Mutating a nanobody against a DUF4160 domain-containing protein

The target was a DUF4160 domain-containing protein from Coriobacteriia, possibly a single domain of a longer chain.

Target sequence: MMMSPNVMRYRNFSIGFFSDEGSEPVHVHVWVGSDRSVSSKFWIKKDGVELAHNKARIADRDLSKIEKYLVLNRQMIIARWYEYFEM

The starting binder was a 118-residue nanobody: QVQLVESGGGLVQPGGSLRLSCAASGFTFSERYMNWYRQVPGQGLEWVTSILRSGITFYADSVKGRFTVSRDNPKSTVSLQMNSLKPEDTGVYYCMAVSRLNFGLQHWGQGTQVTVSS

Computed backbone of the complex, before any changes:
Amino acid sequence: MMMSPNVMRYRNFSIGFFSDEGSEPVHVHVWVGSDRSVSSKFWIKKDGVELAHNKARIADRDLSKIEKYLVLNRQMIIARWYEYFEM
Amino acid sequence: QVQLVESGGGLVQPGGSLRLSCAASGFTFSERYMNWYRQVPGQGLEWVTSILRSGITFYADSVKGRFTVSRDNPKSTVSLQMNSLKPEDTGVYYCMAVSRLNFGLQHWGQGTQVTVSS
């Protein structure tokens, strides 16, 4: 599994996607701090975002803030996904 | 040697229009994903729009329907047509080119000021 550079940062969270997941629906992984061993995952849609799993065990309050930030930037994330995977 | 130069900013009344231009040199323009960002007083740097190598465009919710991004690959330019301008659109607008394979490889222009005020 290869990871692309971060798409964005929010507070102490890094947000990005893996280079080998281009056949999946648009999504991001969220890592806490510098720990890249486990991530949480959100699906990114034109009309909103949806938590896929919280394996990084991010606290509910922070998940809500992350979700709002992802909704605000969802179109930019989709643009970067389309460009990276040549869609 | 890479250079991005924005132009077309100025003072305009609410409801007015401006067309920004970004001239690029020092890289293969047609192979770059191009972006507009803005620095709005009190709100930090905001993504505004992107235009992909394919010509597909994406817009922030706050500008959708009012702004139109376009690119002219032979002239190595990207443009931003801004209509129905609001005071909230006031800021410094930056053109940005980013590598498809490494989002950390970014080239930024110096910016052009847009002021929307009566």

Residues are numbered sequentially along each chain, not by an antibody scheme. The site centered on the target's C-terminal helix, around Arg74 to Tyr84, together with the tail after it and a neighboring patch near the N-terminus. All structures and outcomes were computed, so each change in binding is a prediction and not a measurement.

At the start, the binder's framework touched the helix through Tyr37, Trp47 and Asp61. Tyr33 of CDR1 and Leu52, Arg53 and Phe58 of CDR2 lay along the same helix. In CDR3, Arg100 and Leu101 met its C-terminal end, while Phe103 reached across to target Val7 and Phe17. Each design was compared with the baseline, meaning the best design up to that point.

1. I56R in CDR2, with V98Q and G104E in CDR3, was predicted to be helpful. Binder Ile56 had only grazed target Tyr82 and Met87, whereas the longer arginine packed against Tyr82 and hydrogen-bonded to the Met87 backbone. Gln98 gained a hydrogen bond to target Arg80, where valine had made no steady contact. Position 104 had no steady partner before or after, and binder Tyr33 lost its packing against Arg80. The new hydrogen bonds may have contributed, but no single mutation could be credited. All three were carried into the new baseline.

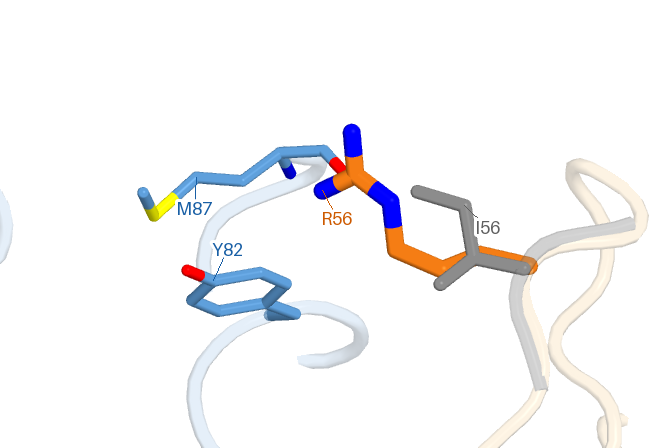
I56R beside target Tyr82 and Met87, with the old side chain in gray, the new one in orange and target residues in blue. The close-ups each come from a single predicted structure, whose polar contacts are dashed; some don't hold up in repeat predictions, and the text doesn't count them.

2. Y59R in CDR2 came out far behind in the prediction. Binder Tyr59 had just brushed target Gln75, yet with arginine there the nanobody could not be placed reliably. So light a contact did not explain so large a loss.

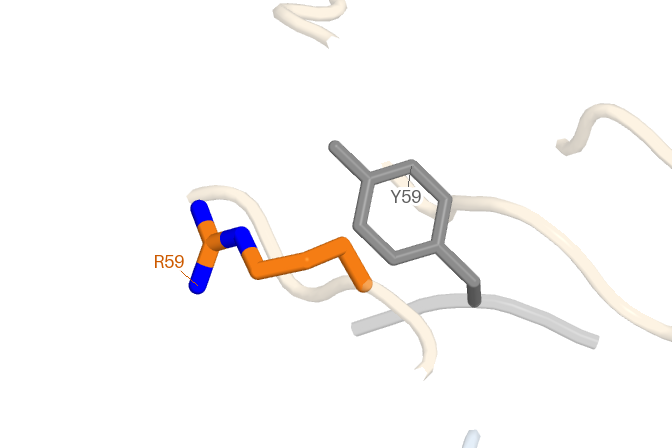
Y59R, with no target residue near enough to be drawn.

3. R56T was computed to be strongly unfavorable. Binder Arg56 had rested on target Tyr82 and bonded to the Met87 backbone, which a short threonine would probably struggle to reach. No dependable pose emerged, however, and those contacts alone did not explain the size of the loss, since the starting design had managed with little contact here.

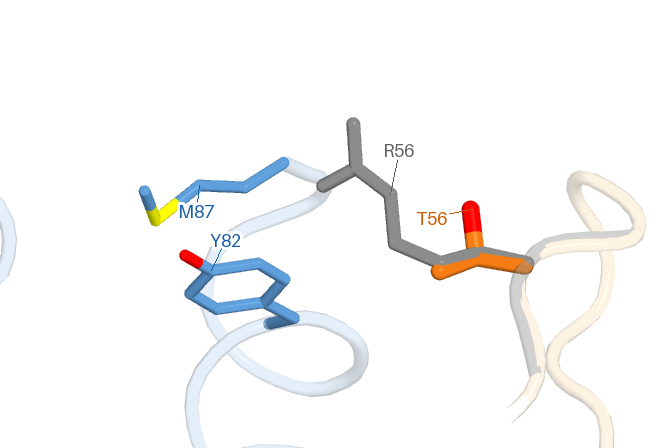
R56T laid onto the baseline pose, with target Tyr82 and Met87.

4. Together, R56I, Q98E and F103I were predicted to be very harmful. The mutations removed the binder arginine beside target Tyr82 and Met87, put a charge on a hydrogen-bond partner of target Arg80, and replaced a ring that had touched target Pro5, Asn6, Val7, Phe17, Arg80 and Tyr84. Isoleucine might cover that broad patch poorly, but the pose was uncertain and the effects could not be separated.

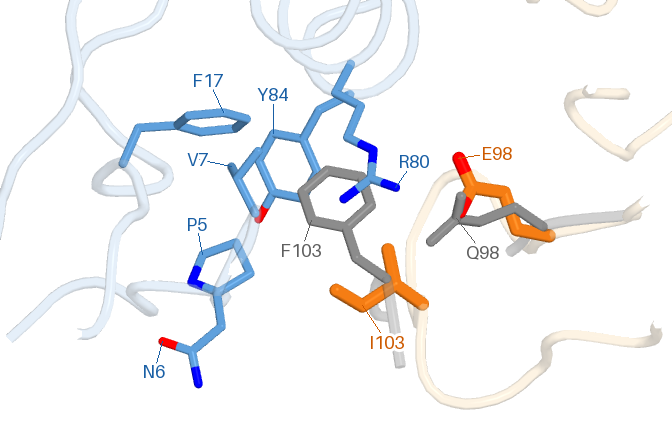
F103I and Q98E laid onto the baseline pose, with target Pro5, Asn6, Val7, Phe17, Arg80 and Tyr84.

5. Y33D in CDR1, with R53T and F58L in CDR2, fell far behind in the prediction. The binder adopted a different pose. Its Asp33 formed a salt bridge with target Arg80, replacing tyrosine's hydrogen bond to that residue and its packing against Glu83. Thr53 kept no steady contact, whereas arginine had paired with target Glu83 and Glu86. Leu58 touched only target Ala79, where phenylalanine had also covered Ile78 and Tyr82. The new charge pair apparently could not offset the losses along the helix.

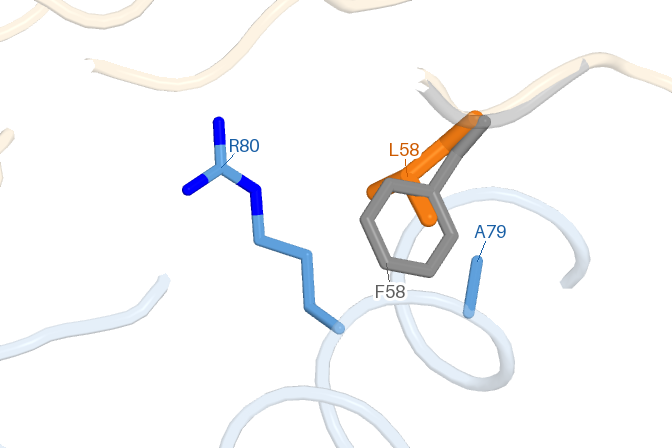
F58L with target Ala79 and Arg80, the old binder laid onto the new pose.

6. The combination of Y59L, R100M and F103L was computed to be highly unfavorable. Binder Arg100 had formed a salt bridge with target Glu86 and a hydrogen bond to the Tyr84 backbone, neither of which a methionine side chain can supply. In a changed pose, Met100 lay against target Met8 and Met76, Leu103 lay against Met8, Arg9, Tyr10 and Tyr69, and both made backbone hydrogen bonds with Arg9. Binder Leu59 had no steady partner. CDR3 seemed to have traded its hold on the helix end for a poorer site.

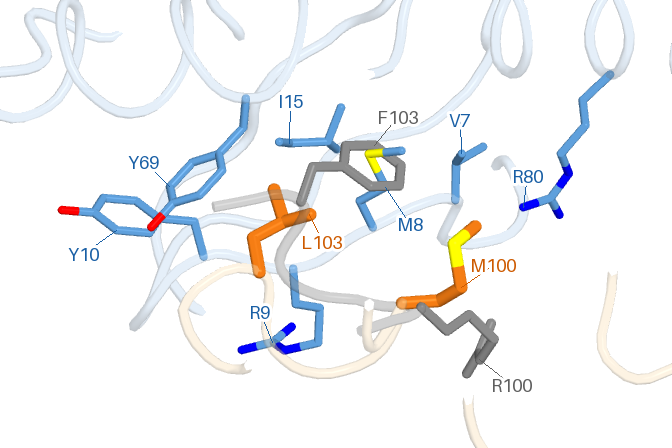
F103L and R100M with target residues including Met8, Arg9, Tyr10 and Tyr69, the old binder laid onto the new pose.

7. A design carrying R53H, R56A and L101R was predicted to be very harmful, and it had no reliable pose. It gave up the binder arginines facing target Glu83 and Glu86 and the Met87 backbone, and it put a charge where Leu101 had packed against target Tyr84. Any of these could have contributed.

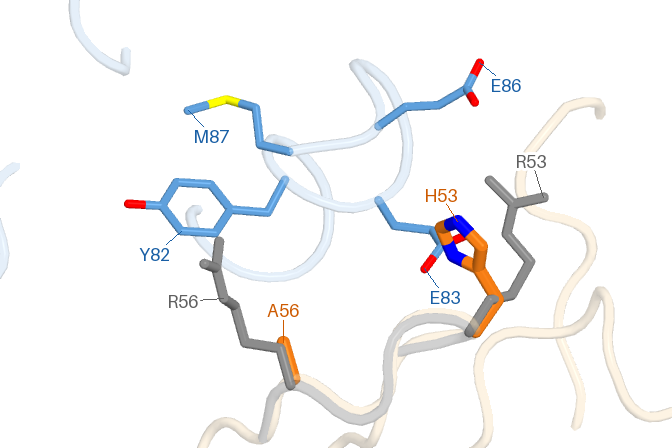
R53H and R56A laid onto the baseline pose, with target Tyr82, Glu83, Glu86 and Met87.

8. R100T alone came out far behind in the prediction. Binder Arg100 had lain against target Glu83 and Glu86, pairing with the latter and bonding to the Tyr84 backbone. A long, positive side chain suits acidic residues and the exposed carbonyls at a helix's C-terminal end. Threonine presumably lacked the reach and charge, although no trustworthy pose was available to show it.

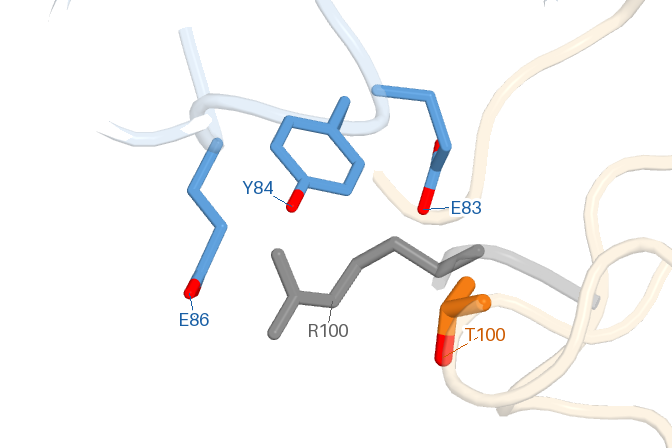
R100T laid onto the baseline pose, with target Glu83, Tyr84 and Glu86.

9. R100K, F103V and E104Y, all in CDR3, were computed to be strongly unfavorable. Lys100 kept the charge but only skimmed target Glu83, and Val103 retained just Pro5 from the target patch that phenylalanine had covered. Tyr104 gained packing against target Pro5 and a hydrogen bond to the Asn6 backbone. Elsewhere, binder Tyr33 regained packing against Arg80, while binder Leu101 lost Tyr84. The pattern suggested that arginine's shape and phenylalanine's breadth mattered, without isolating either.

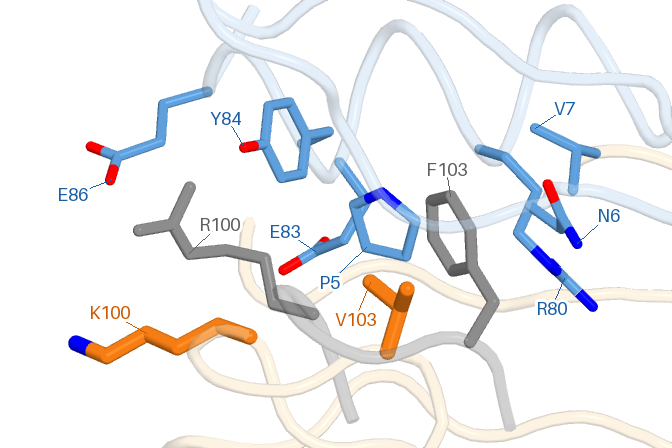
F103V and R100K with target residues including Pro5, Val7, Glu83, Tyr84 and Glu86.

10. Y33R was predicted to be severely harmful. Binder Tyr33 had hydrogen-bonded to target Arg80 and leaned on Glu83. The variant could not be positioned with confidence, but a positive side chain so close to target Arg80 may have been repelled.

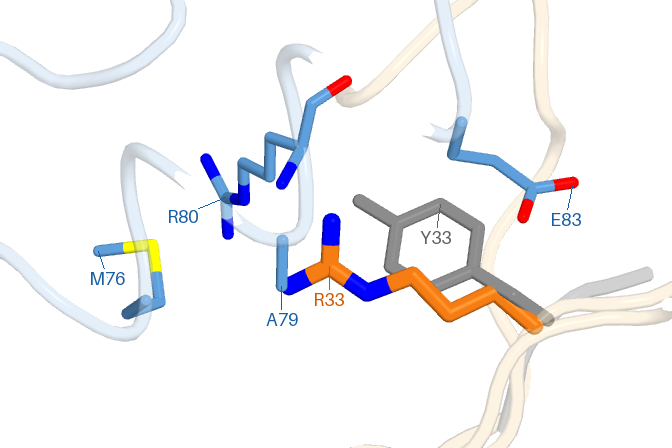
Y33R with target Met76, Ala79, Arg80 and Glu83.

11. With R53Y, R56Y and R100E, the design came out far behind in the prediction. The pose changed. Binder Tyr53 made no steady contact, Tyr56 met target Glu83 instead of Tyr82 and Met87, and Glu100 left the helix end for a backbone hydrogen bond with target Arg9. Removing three positive charges and adding a negative one probably made a poor match for target Glu83 and Glu86.

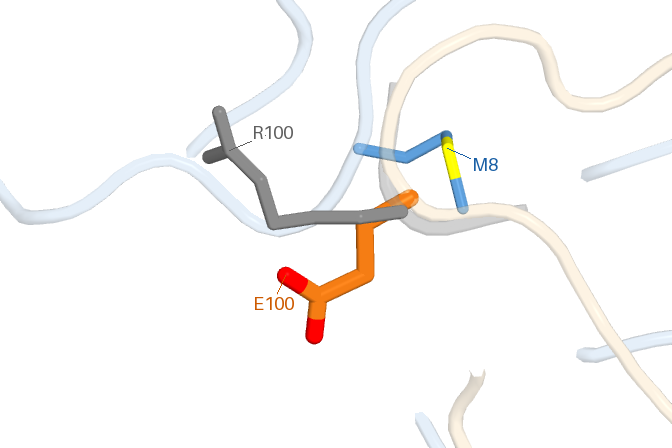
R100E with target Met8, the old binder laid onto the new pose.

12. S50F in CDR2 was computed to be highly unfavorable. The binder's small serine had made only glancing contact with target Ala79, and phenylalanine gave no credible pose. There may have been too little room against the helix for a bulky side chain.

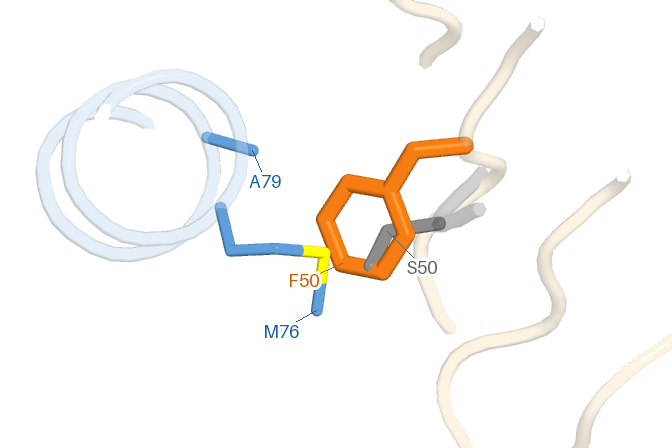
S50F with target Met76 and Ala79.

13. Y33M came out far ahead in the prediction. Binder Tyr33 had hydrogen-bonded to target Arg80 and packed against Glu83. Methionine gave up that bond and packed against Ala79, Arg80 and Glu83 together. Its flexible, nonpolar chain plausibly fitted better over the alanine and the carbon stems of the two charged residues, a reading consistent with the poor showing of designs with a charge at 33. This design became the baseline.

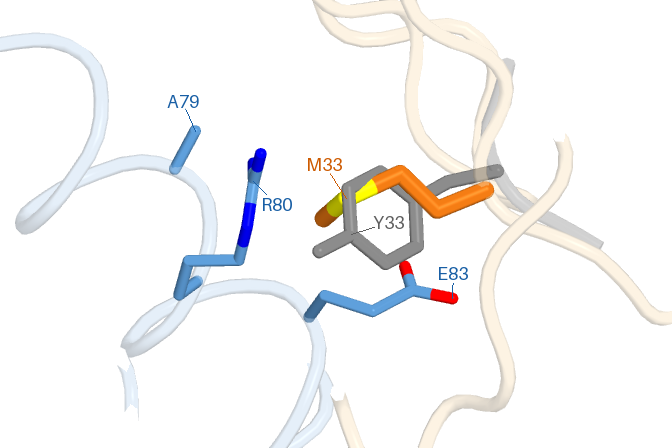
Y33M with target Ala79, Arg80 and Glu83.

14. R56V was predicted to be harmless but brought no gain, so the baseline kept its arginine. Valine lost both the packing against target Tyr82 and the bond to the Met87 backbone. Those contacts thus appeared dispensable with binder Met33 present. The similarly sized threonine had fared much worse in the earlier baseline, a difference that the local contacts did not explain.

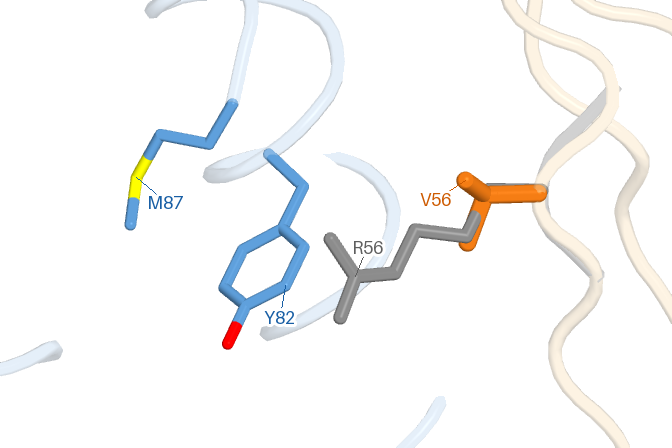
R56V with target Tyr82 and Met87.

15. R56K came out about level in the prediction and was not retained. Lysine kept the hydrogen bond to the target Met87 backbone and packed against Met87 instead of Tyr82. Keeping the bond and the charge gave no evident advantage over valine.

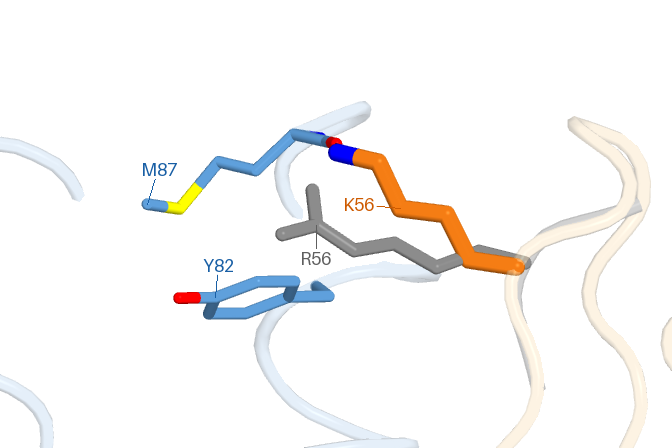
R56K with target Tyr82 and Met87.

16. S50R, L101F and F103W were together computed to be very unfavorable, leaving the pose unresolved. Each enlarged a binder side chain: Ser50 near target Ala79, Leu101 against Tyr84, and Phe103 against Pro5, Val7, Phe17, Arg80 and Tyr84. Crowding was a plausible cause, as with S50F, but could not be assigned to one position.

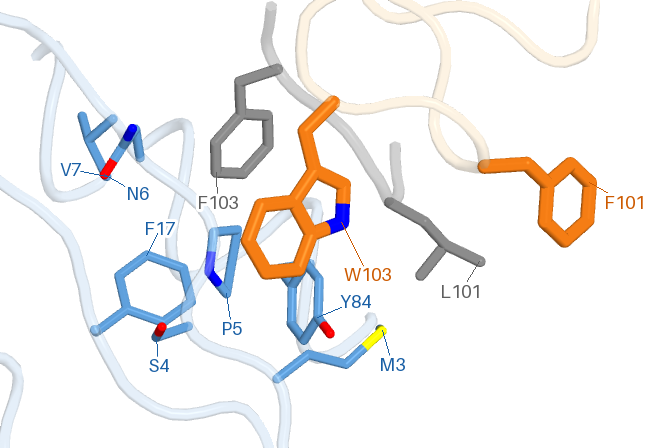
F103W and L101F laid onto the baseline pose, with target residues including Pro5, Val7, Phe17 and Tyr84.

17. Q98E was predicted to be harmful. In this baseline, binder Gln98 only brushed target Arg80, and glutamate turned that into a salt bridge. However, binder Arg100 lost its hydrogen bond to the target Glu83 backbone, Leu101 came away from target Tyr84, and Phe103 from target Pro5. The new pairing seemed to come at the expense of the fit of the rest of CDR3.

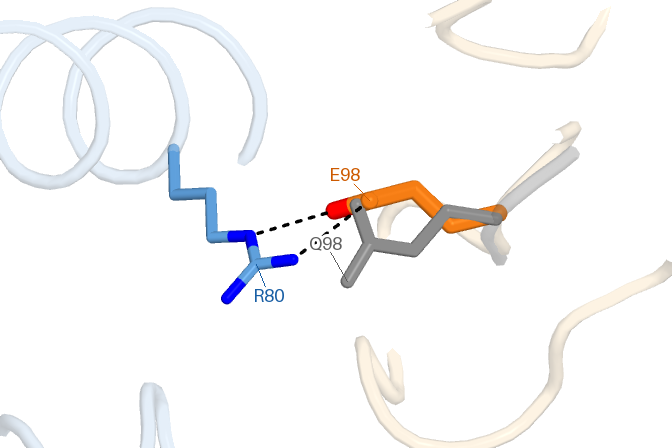
Q98E with target Arg80.

18. L52D, Y59R and F103Y came out behind in the prediction. Binder Asp52 lost leucine's packing against target Ala79, Tyr82 and Glu83, while Arg59 made a backbone hydrogen bond to target Gln75. Tyr103 hydrogen-bonded to target Arg80 and packed against it, Asn6 and Val7, but no longer against Pro5, Phe17 or Tyr84. Binder Arg53 lost its backbone bond and packing with target Glu83, and Phe58 exchanged target Ile78 for Gln75. The added polar contacts apparently did not repay the lost packing.

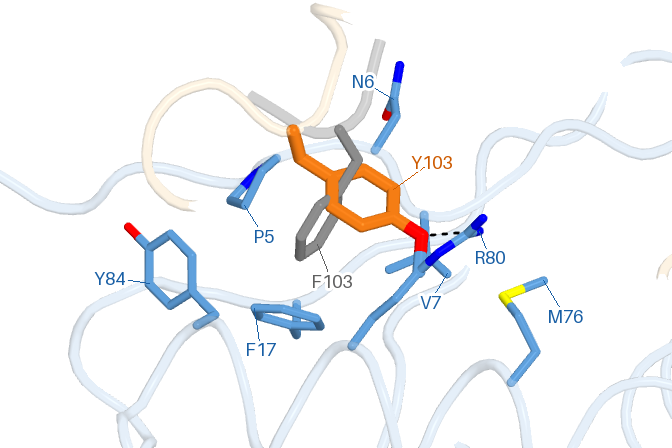
F103Y with target Pro5, Asn6, Val7, Phe17, Met76, Arg80 and Tyr84.

19. R56L was computed to be about neutral, and the baseline stood. Leucine only grazed target Tyr82 and Met87 and lacked arginine's hydrogen bond, again suggesting that this baseline depended little on binder position 56.

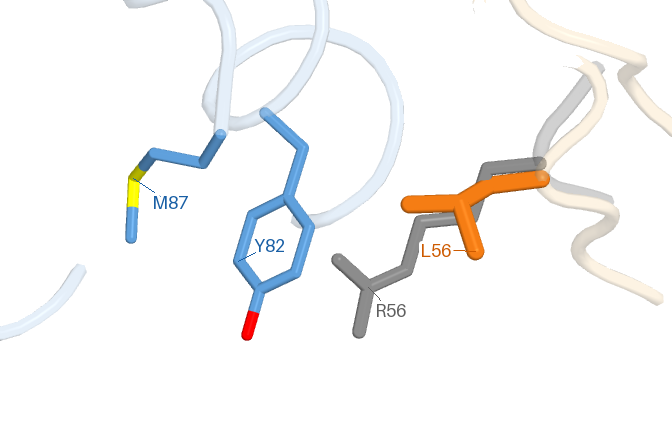
R56L with target Tyr82 and Met87.

The best overall was design 13, carrying Y33M, I56R, V98Q and G104E. It came out far ahead of the start in the prediction, with a confidently modelled interface.

Final sequence: QVQLVESGGGLVQPGGSLRLSCAASGFTFSERMMNWYRQVPGQGLEWVTSILRSGRTFYADSVKGRFTVSRDNPKSTVSLQMNSLKPEDTGVYYCMAQSRLNFELQHWGQGTQVTVSS

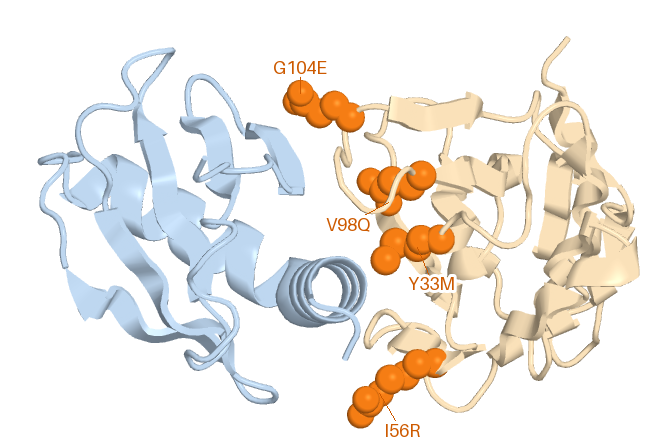
The whole final complex, with the target in pale blue, the binder in pale orange and the side chains that differ from the start as orange spheres.

Against this target, the predictions favored nonpolar packing along the helix, with complementary charges toward its ends. The clearest single gain was methionine at binder position 33, over target Ala79, Arg80 and Glu83. Binder Leu52 and Phe58 extended that surface over target Ile78, Ala79 and Tyr82, while Leu101 met target Tyr84 and Phe103 spanned the helix and the N-terminal patch. These four were changed only in combinations, so their individual importance remained an inference.

At the acidic end of the helix, the predictions favored arginine at binder position 100 and, less directly, at 53. The binder's Tyr37 bonded to target Arg80, its Trp47 covered Gln75 and Met76, and its Asp61 paired with Arg74, though none was varied. Binder Glu104 paired with target Arg9 in the final model but was never tested alone. Glutamine was preferred to glutamate at 98, and with Met33 present, position 56 accepted arginine, lysine, valine or leucine.

The predictions argued against charge at binder position 33, bulk at 50, arginine in place of Tyr59, and the loss of Arg100. They also disfavored designs that gained a salt bridge or hydrogen bond while loosening the packing of Leu101 and Phe103.